Substitutions in a nanobody against a YwqK family antitoxin

The site on this YwqK family antitoxin from Bacillaceae posed a mixed chemical problem. Aromatic and aliphatic side chains lay among exposed backbone groups, glutamates, lysines and arginine, so a binder had to cover greasy surface while accommodating polar groups and charges of both signs.

Target sequence: MEKNIFDKDYVVSKGTDFVEELWFSTHGDIVLDKPEEEGGKPFTGLVYELYNNGNLNYYANYVNGFIEGELIEFYKSGKLKAIKTLIHGQSNGQERRWHENGKKVLREIINLV

Starting nanobody sequence: QVQLVETGGGLVQAGGSLRLSCAASGRISRRYYMAWFRQAPGTEREFVALIDSGGSTKYADSVKGRFVISRDNDKNMAYLQMNSLKSEDTAIYYCGARMFPTDDGAVYDDDIAYWGQGTQVTVSS

Structure prediction before any mutation:
Amino acid sequence: MEKNIFDKDYVVSKGTDFVEELWFSTHGDIVLDKPEEEGGKPFTGLVYELYNNGNLNYYANYVNGFIEGELIEFYKSGKLKAIKTLIHGQSNGQERRWHENGKKVLREIINLV
Amino acid sequence: QVQLVETGGGLVQAGGSLRLSCAASGRISRRYYMAWFRQAPGTEREFVALIDSGGSTKYADSVKGRFVISRDNDKNMAYLQMNSLKSEDTAIYYCGARMFPTDDGAVYDDDIAYWGQGTQVTVSS
Repeated sequence: MEKNIFDKDYVVSKGTDFVEELWFSTHGDIVLDKPEEEGGKPFTGLVYELYNNGNLNYYANYVNGFIEGELIEFYKSGKLKAIKTLIHGQSNGQERRWHENGKKVLREIINLV
Repeated sequence: QVQLVETGGGLVQAGGSLRLSCAASGRISRRYYMAWFRQAPGTEREFVALIDSGGSTKYADSVKGRFVISRDNDKNMAYLQMNSLKSEDTAIYYCGARMFPTDDGAVYDDDIAYWGQGTQVTVSS
């Protein structure tokens, strides 16, 4: 089991639902706590989205409107799909991925020790 | 919740044109990558076209030059203009949406977070 992977109950209890509570800036680069025209400010906090079946789609920490750190993604089934590292919202190619059956995808495995 | 509804499918003669529409609901769907996939009977669902939030596009080789994907962010709509239709274009066409970009080399159907119910396109000789 990978370090620092939260389950759905923790993420929903501590995080902010992207679809229900957050907005993109007009140019789409920054995540805001309300619409930009209403004085929205860059959001900081744990963010998640759910699939329509209620299972966790992903979660990540945002800092001043951008993902900073790990983006954790799941299949619709709830199985772990990917862990990607983003710096200021952009991937640097550091990622680990799994097939839905749980086997690792042996393309890019990066230790963050 | 994000919901996607495709319209515009139907029967068309080879060489003809058809325009598919995908209506998305939800406050942030305009920032999602929008894609079209298709599935013919007895085959795997295959990628057709993708458009990102900034309007950059990607196409499967089989449709390049004939199909044009576009979007209207204010209306939360994506469109697929299909020209010079061939019998091999016959399929159920699905609209899909995802939040984050695909890998640079591939657009997989398991990367799509939300799917529509599909619309039938039938191209007759």

All structures and binding changes here are computational predictions, and none was observed in an experiment. Residues are numbered sequentially along each chain, without an antibody numbering scheme.

At the start, the binder's CDR1 lay against the target's V19 to F24 stretch and reached target E49. CDR3 set M99 and F100 against hydrophobic residues and paired D111 with target K81. Each trial modified the working design, meaning the best so far, and substitutions were carried forward only where stated.

Trial 1 made Y108R in CDR3, where the tyrosine only grazed target R107. The variant had increased predicted affinity relative to the starting binder and became the working design. The new arginine sat near target R97, an unpromising meeting of like charges, while binder R98 gained a salt bridge to target E73. The benefit may have come indirectly from how the loop settled, since the arginine's own contact did not explain it.

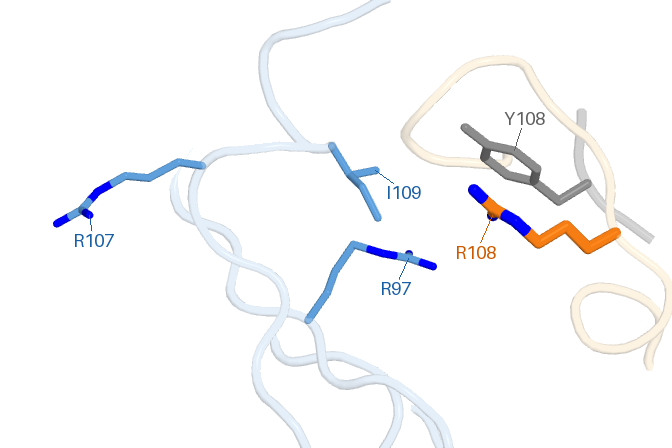
Y108R near target R97, R107 and I109, with the old side chain in gray, the new one in orange and target residues in blue. Here and below, any dashes link polar atoms that lie close in one sampled model; the discussion ignores those that don't recur across predictions.

Trial 2 made R27V in CDR1. The arginine hydrogen bonded to the backbone of target V19 and L22 and rested against W23. The modelled complex was looser than with the working design. Valine scarcely reached W23, and binder S29 lost contact with target F24. A short hydrocarbon side chain probably could replace neither arginine's reach nor its hydrogen bond donors.

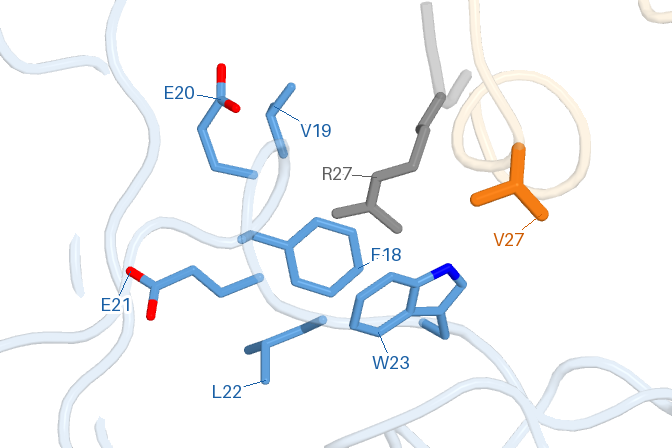
R27V beside the target stretch from F18 to W23.

Trial 3 made R31I, replacing a CDR1 arginine that lay against target F24, bonded to the G28 backbone and formed a salt bridge with D29. This binder was predicted to underperform the working design by a wide margin. It could not be placed reliably on the target, so its contacts were unknown. The missing charge and hydrogen bond donors were a plausible cause.

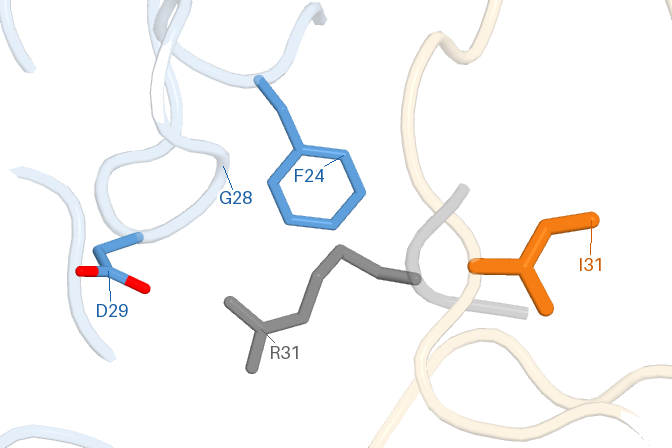
R31I with target F24, G28 and D29.

Trial 4 made R108I, removing the positive charge near target R97. Predicted affinity decreased relative to the working design. Isoleucine found no lasting contact, and binder D103 no longer rested against target E95. Relieving the apparent repulsion brought no benefit, which suggested that arginine helped to arrange the surrounding loop.

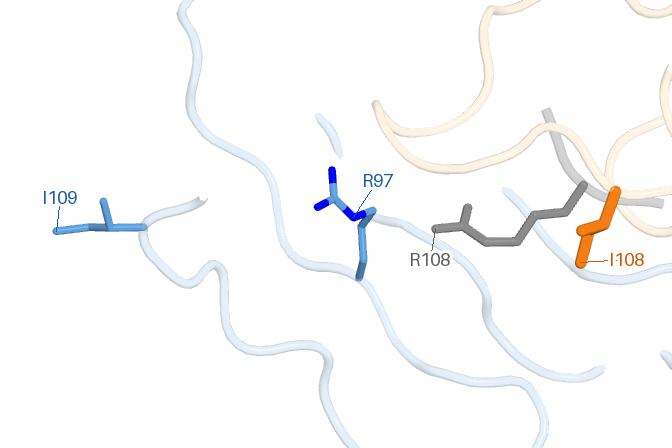
R108I with target R97 and I109.

Trial 5 combined R27D and Y114Q. Binder R27 bonded to the backbone of target V19 and L22 and touched W23, while Y114, at the end of CDR3, bonded to the target L50 backbone and lay against N52. The complex was predicted to be far looser than with the working design, and no dependable binding geometry emerged. Aspartate cannot donate to backbone carbonyls and glutamine has no ring, but their separate costs could not be assigned.

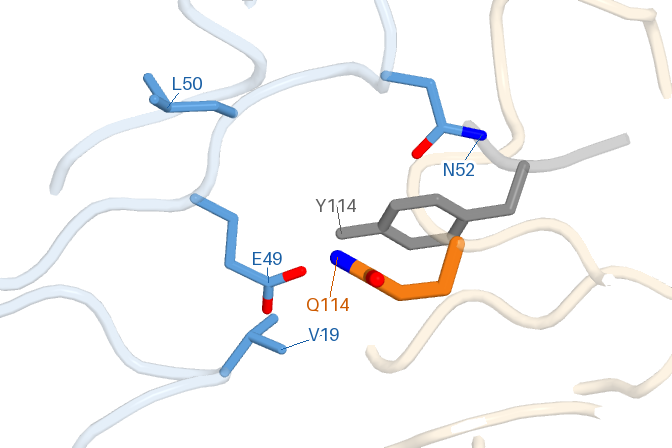
Y114Q with target V19, E49, L50 and N52.

Trial 6 made R27M, again replacing the arginine that met target V19, L22 and W23. The binder carrying it was expected to bind less well than the working design. Methionine kept the contact with W23 but made no backbone hydrogen bonds. The binder also shifted, bringing its Y32 against target F24 and breaking the salt bridge from its R98 to target E73. Together with the valine result, this suggested that position 27 needed arginine's polar tip as well as its length.

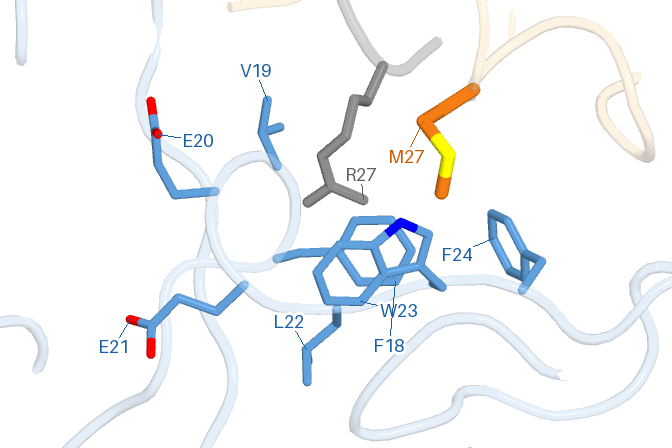
R27M beside the target stretch from F18 to F24.

Trial 7 combined S29D and Y32F in CDR1. The serine touched target F24, and the tyrosine lay against target E49 and hydrogen bonded to it. Predicted affinity fell sharply relative to the working design, and the variant's placement was too uncertain to interpret. A new charge beside an aromatic ring, the loss of the hydroxyl serving E49, or both could have been responsible.

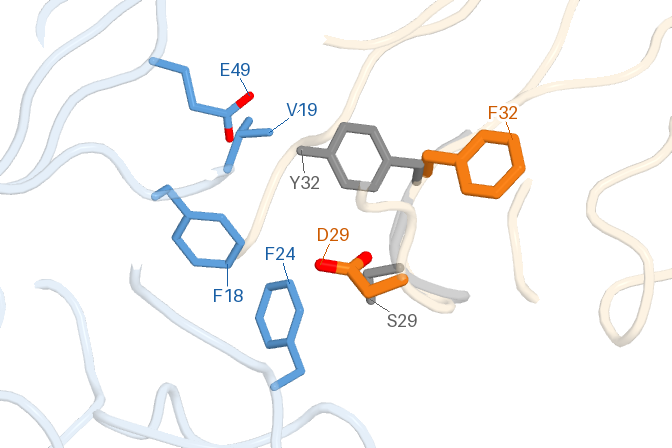
Y32F and S29D with target F18, V19, F24 and E49.

Trial 8 combined Y32N with D109E in CDR3. The tyrosine was bonded to target E49, whereas the aspartate only brushed target K76. The computed complex was looser than with the working design. Neither new residue held a contact, and losses spread to binder Q1, V2 and Y114, the last giving up its bond to the target L50 backbone. Asparagine was probably too short to reach E49, although D109E could also have contributed.

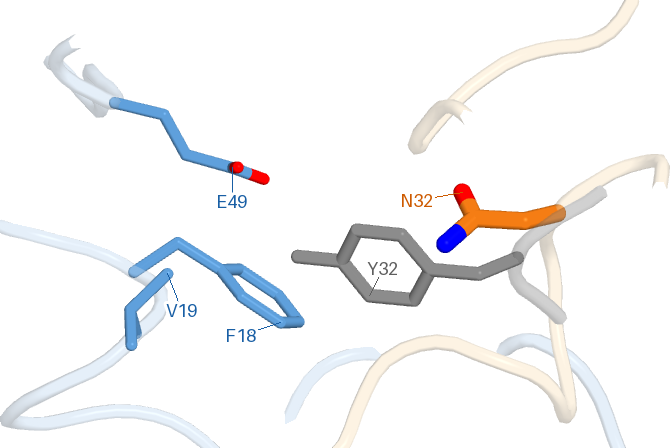
Y32N with target F18, V19 and E49.

Trial 9 combined I28H in CDR1 with T102S in CDR3. Neither original residue had a persistent contact with the target. This binder was predicted to outperform the working design by a wide margin, and both substitutions were carried forward. H28 hydrogen bonded to the backbone of target F18 and L22 and nestled among F18, V19, W23 and F24, while binder S29 left F24. S102 bonded to target R97, and binder D103 gained hydrogen bonds involving the target E95 backbone. Histidine's flat, polar ring seemed well suited to aromatic surface edged with exposed backbone, and the smaller serine may have let CDR3 settle closer. Neither was tried alone, so the credit belonged to the pair.

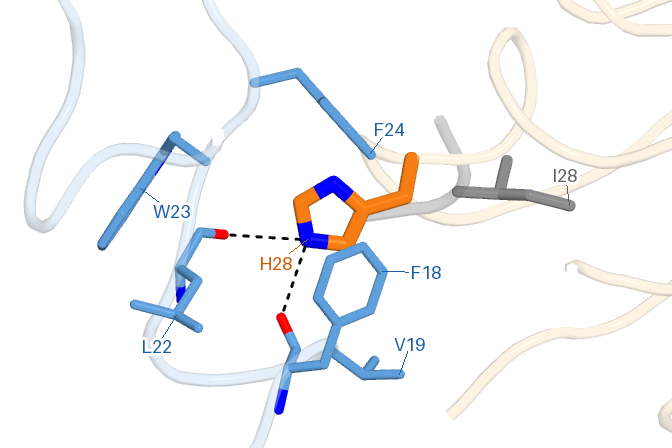
I28H with target F18, V19, L22, W23 and F24.

Trial 10 made I112L in CDR3, where isoleucine made only glancing contact with target Y51. The variant's predicted affinity was lower than that of the working design. Leucine skimmed target Y51 and K76, and binder D103 lost its bond to the target E95 backbone. The altered branching may have disturbed the loop, though such faint local contacts explained little.

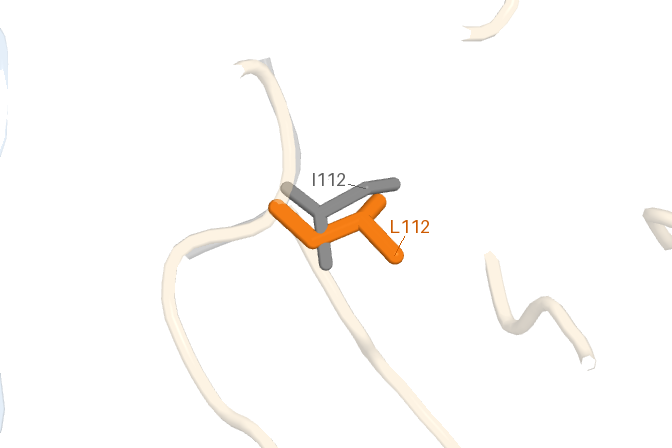
Close-up of I112L in the binder.

Trial 11 combined R98N and M99Q in CDR3. By this point R98 had no stable target contact, while M99 lay against target F18 and F24. The complex was predicted to be about as tight as with the working design, which was retained. N98 bonded to target N57, and Q99 kept F18, left F24 and bonded to target E49 and Y58. Binder R30 gained a bond to the target T26 backbone, but binder D103, R108 and D110 each lost an interaction. The gains and losses apparently cancelled.

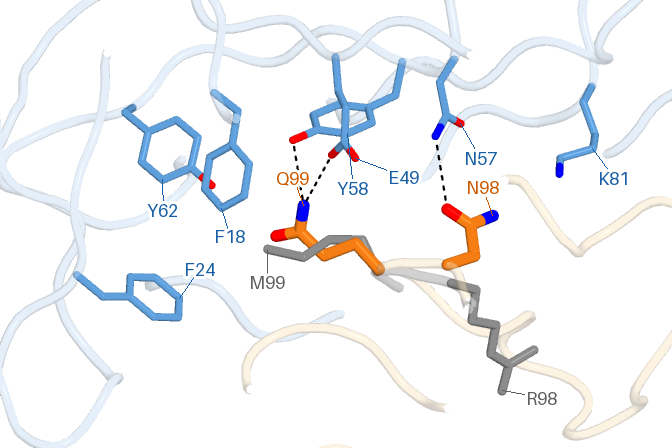
M99Q and R98N with target residues including F18, F24, E49, N57 and Y58.

Trial 12 made D104K, reversing a CDR3 charge that sat near the similarly negative target E95. The binder carrying it was expected to bind far less well than the working design. Lysine formed no lasting contact with E95 or any other target residue. Binder P101, S102 and D103 lost hydrogen bonds to target K84, R97 and S91, respectively. The aspartate may therefore have supported a loop shape that mattered more than the nearby repulsion.

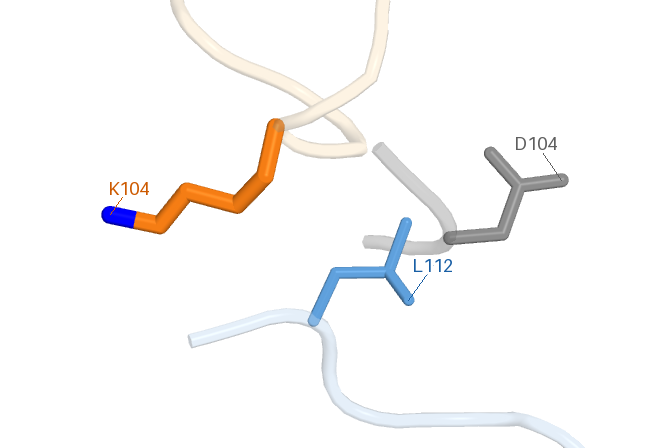
D104K near target L112, with the old binder laid onto the new pose.

Trial 13 made F100Y, adding a hydroxyl to the CDR3 ring that sat against target Y58, I67 and L71. Predicted affinity dropped steeply relative to the working design. Tyrosine kept Y58 and L71 but lost I67, and hydrogen bonds from binder R30, S102 and D103 disappeared. This hydrophobic patch probably had no room or partner for the hydroxyl, so that accommodating it displaced other contacts.

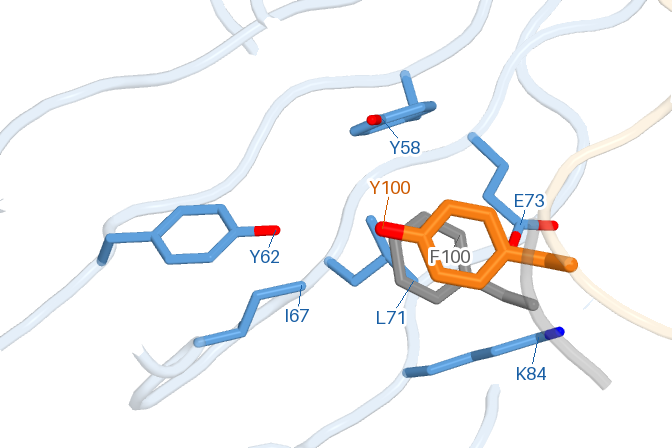
F100Y with target residues including Y58, I67 and L71.

Trial 14 combined M99Q and P101Y. The methionine touched target F18 and F24, and the proline's backbone hydrogen bonded to target K84. The modelled complex was about as tight as with the working design, so neither substitution was adopted. Q99 again exchanged F24 for bonds to target E49 and Y58, and Y101 preserved the bond to K84, as a backbone interaction can. Binder R31 and I112 gained hydrogen bonds while D103 and R108 lost contacts. Glutamine seemed tolerable at position 99, although it was only tried in pairs.

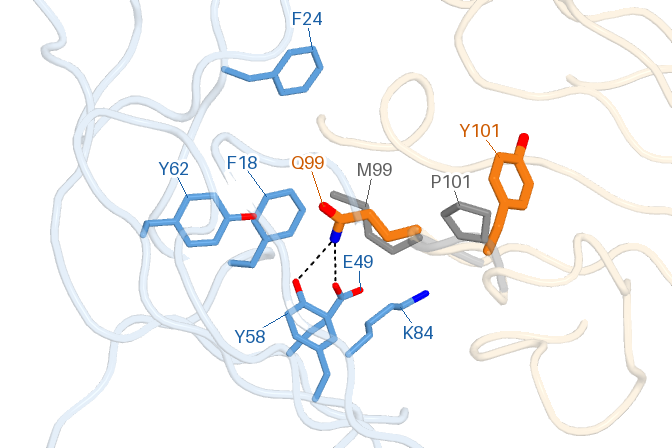
M99Q and P101Y with target residues including F18, F24, E49, Y58 and K84.

Trial 15 made R108G, removing a side chain that now rested against target R97. This binder was predicted to fall far short of the working design. Glycine held no contact, binder S102 and V2 lost their bonds to target R97 and N52, and binder D103 traded its bond to target S91 for a salt bridge with K84. Arginines can stack despite their charge, and losing that contact while adding glycine's flexibility may have let CDR3 rearrange.

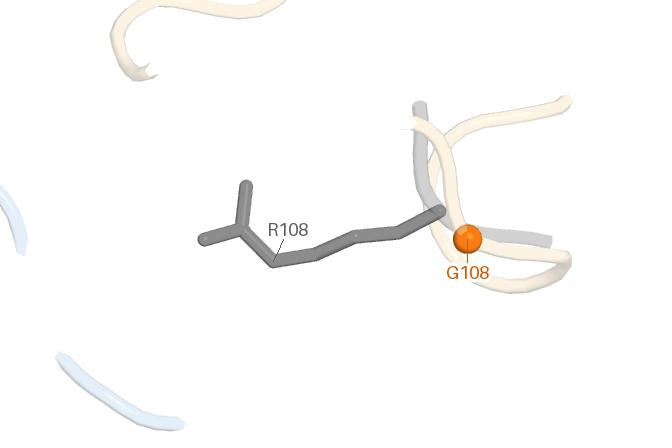
R108G, with the old binder laid onto the new pose.

Trial 16 combined R30L in CDR1 with Y114Q. The arginine bonded to the target S25 backbone, and the tyrosine bonded to target E49 and the L50 backbone while lying against E49 and N52. The variant had much lower predicted affinity than the working design. Leucine just reached target T26, glutamine kept no contact, and binder Y32 also lost target E49. Both substitutions removed hydrogen bonds, so neither could be blamed alone.

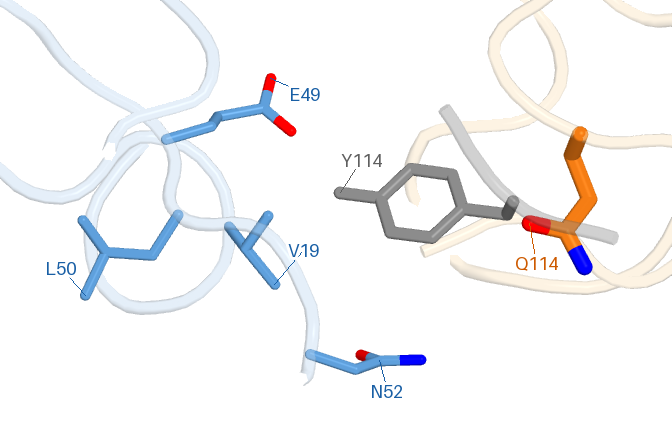
Y114Q with target V19, E49, L50 and N52.

Trial 17 combined R27F and R108E. Binder R27 bonded to the backbone of target V19, E20 and L22 and touched W23, while R108 lay against target R97. The computed complex was far looser than with the working design. Phenylalanine only grazed V19, and the neighboring binder H28 lost its hold on target F18 and V19. Glutamate formed no stable pair with R97 despite its opposite charge. The result fitted the earlier preference for arginine at both positions without separating their effects.

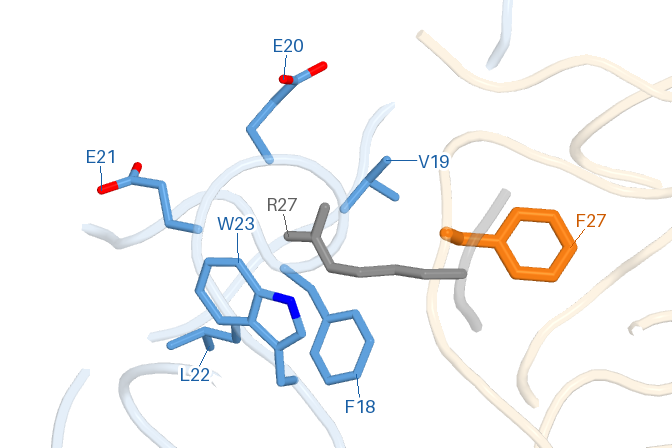
R27F beside the target stretch from F18 to W23.

Trial 18 made Y114F, deleting only the hydroxyl from the tyrosine that met target E49, L50 and N52. The binder carrying it was predicted to underperform the working design. The ring stayed against N52, but contact with E49 and the bond to the L50 backbone were gone. This single change pointed to the hydroxyl as a useful part of the interface.

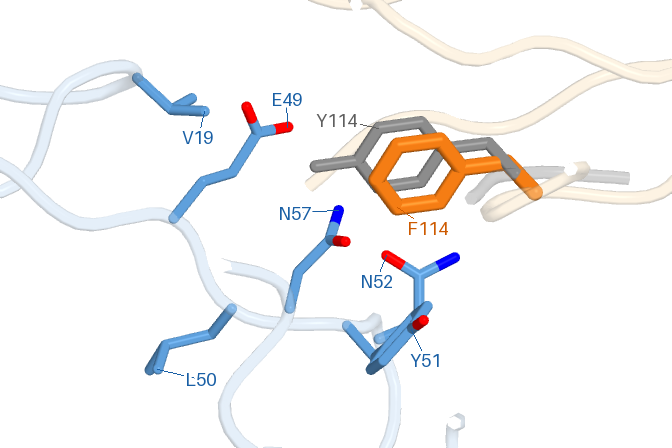
Y114F with target residues including E49, L50 and N52.

Trial 19 made D103Y in CDR3. The aspartate hydrogen bonded to target S91, lay against G93 and E95, and made backbone hydrogen bonds with E95 despite their shared charge. Predicted affinity decreased relative to the working design. Tyrosine kept only a surface contact with E95, and binder S102 and R108 lost their interactions with target R97. The bulky ring probably could not fit the close hydrogen bonding arrangement available to aspartate.

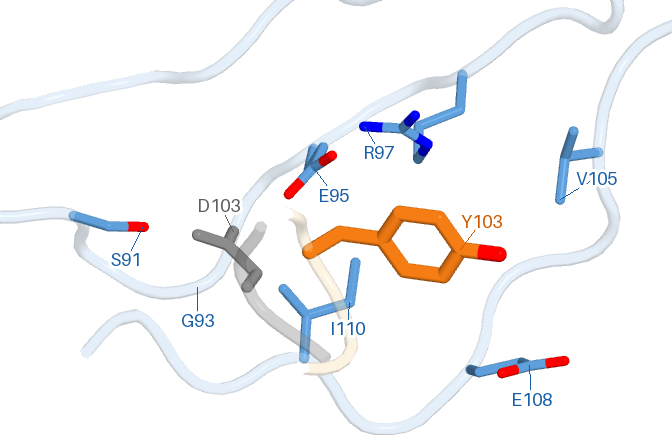
D103Y with target residues including S91, G93, E95 and R97.

The best design overall was the one from trial 9, carrying Y108R, I28H and T102S. It was predicted to bind far better than the starting nanobody, with moderate confidence in the modelled interface.

Final nanobody sequence: QVQLVETGGGLVQAGGSLRLSCAASGRHSRRYYMAWFRQAPGTEREFVALIDSGGSTKYADSVKGRFVISRDNDKNMAYLQMNSLKSEDTAIYYCGARMFPSDDGAVRDDDIAYWGQGTQVTVSS

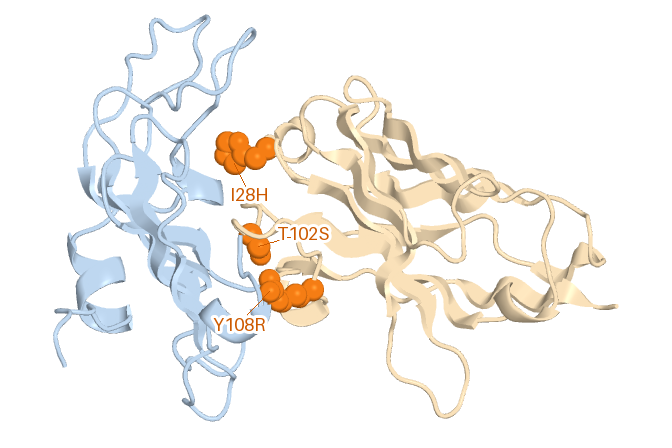
The final complex, with the target in pale blue, the binder in pale orange and side chains that differ from the start as orange spheres.

For this target, the predictions favored CDR1 side chains that combine surface contact with hydrogen bonding: arginine at binder positions 27 and 31, against the target's V19 to D29 region, and histidine at 28 among the aromatics, introduced together with serine at 102. They favored an unadorned phenyl ring at binder position 100 against target Y58, I67 and L71, but a tyrosine hydroxyl at 114 for target E49 and the L50 backbone. Tyrosine at binder position 32 also served E49, though it was only replaced in paired trials.

Around target E95 and R97, the predictions favored keeping binder D103, D104 and R108. Binder D110 and D111 supplied salt bridges to target R97, and D111 also to K81, but were never varied. Binder positions 98, 99 and 101 appeared more tolerant. The changes to avoid were hydrophobic replacements for the CDR1 arginines, a hydroxyl at 100, bulk at 103, glycine at 108, leucine at 112, and charge reversals made merely because like charges sat close together.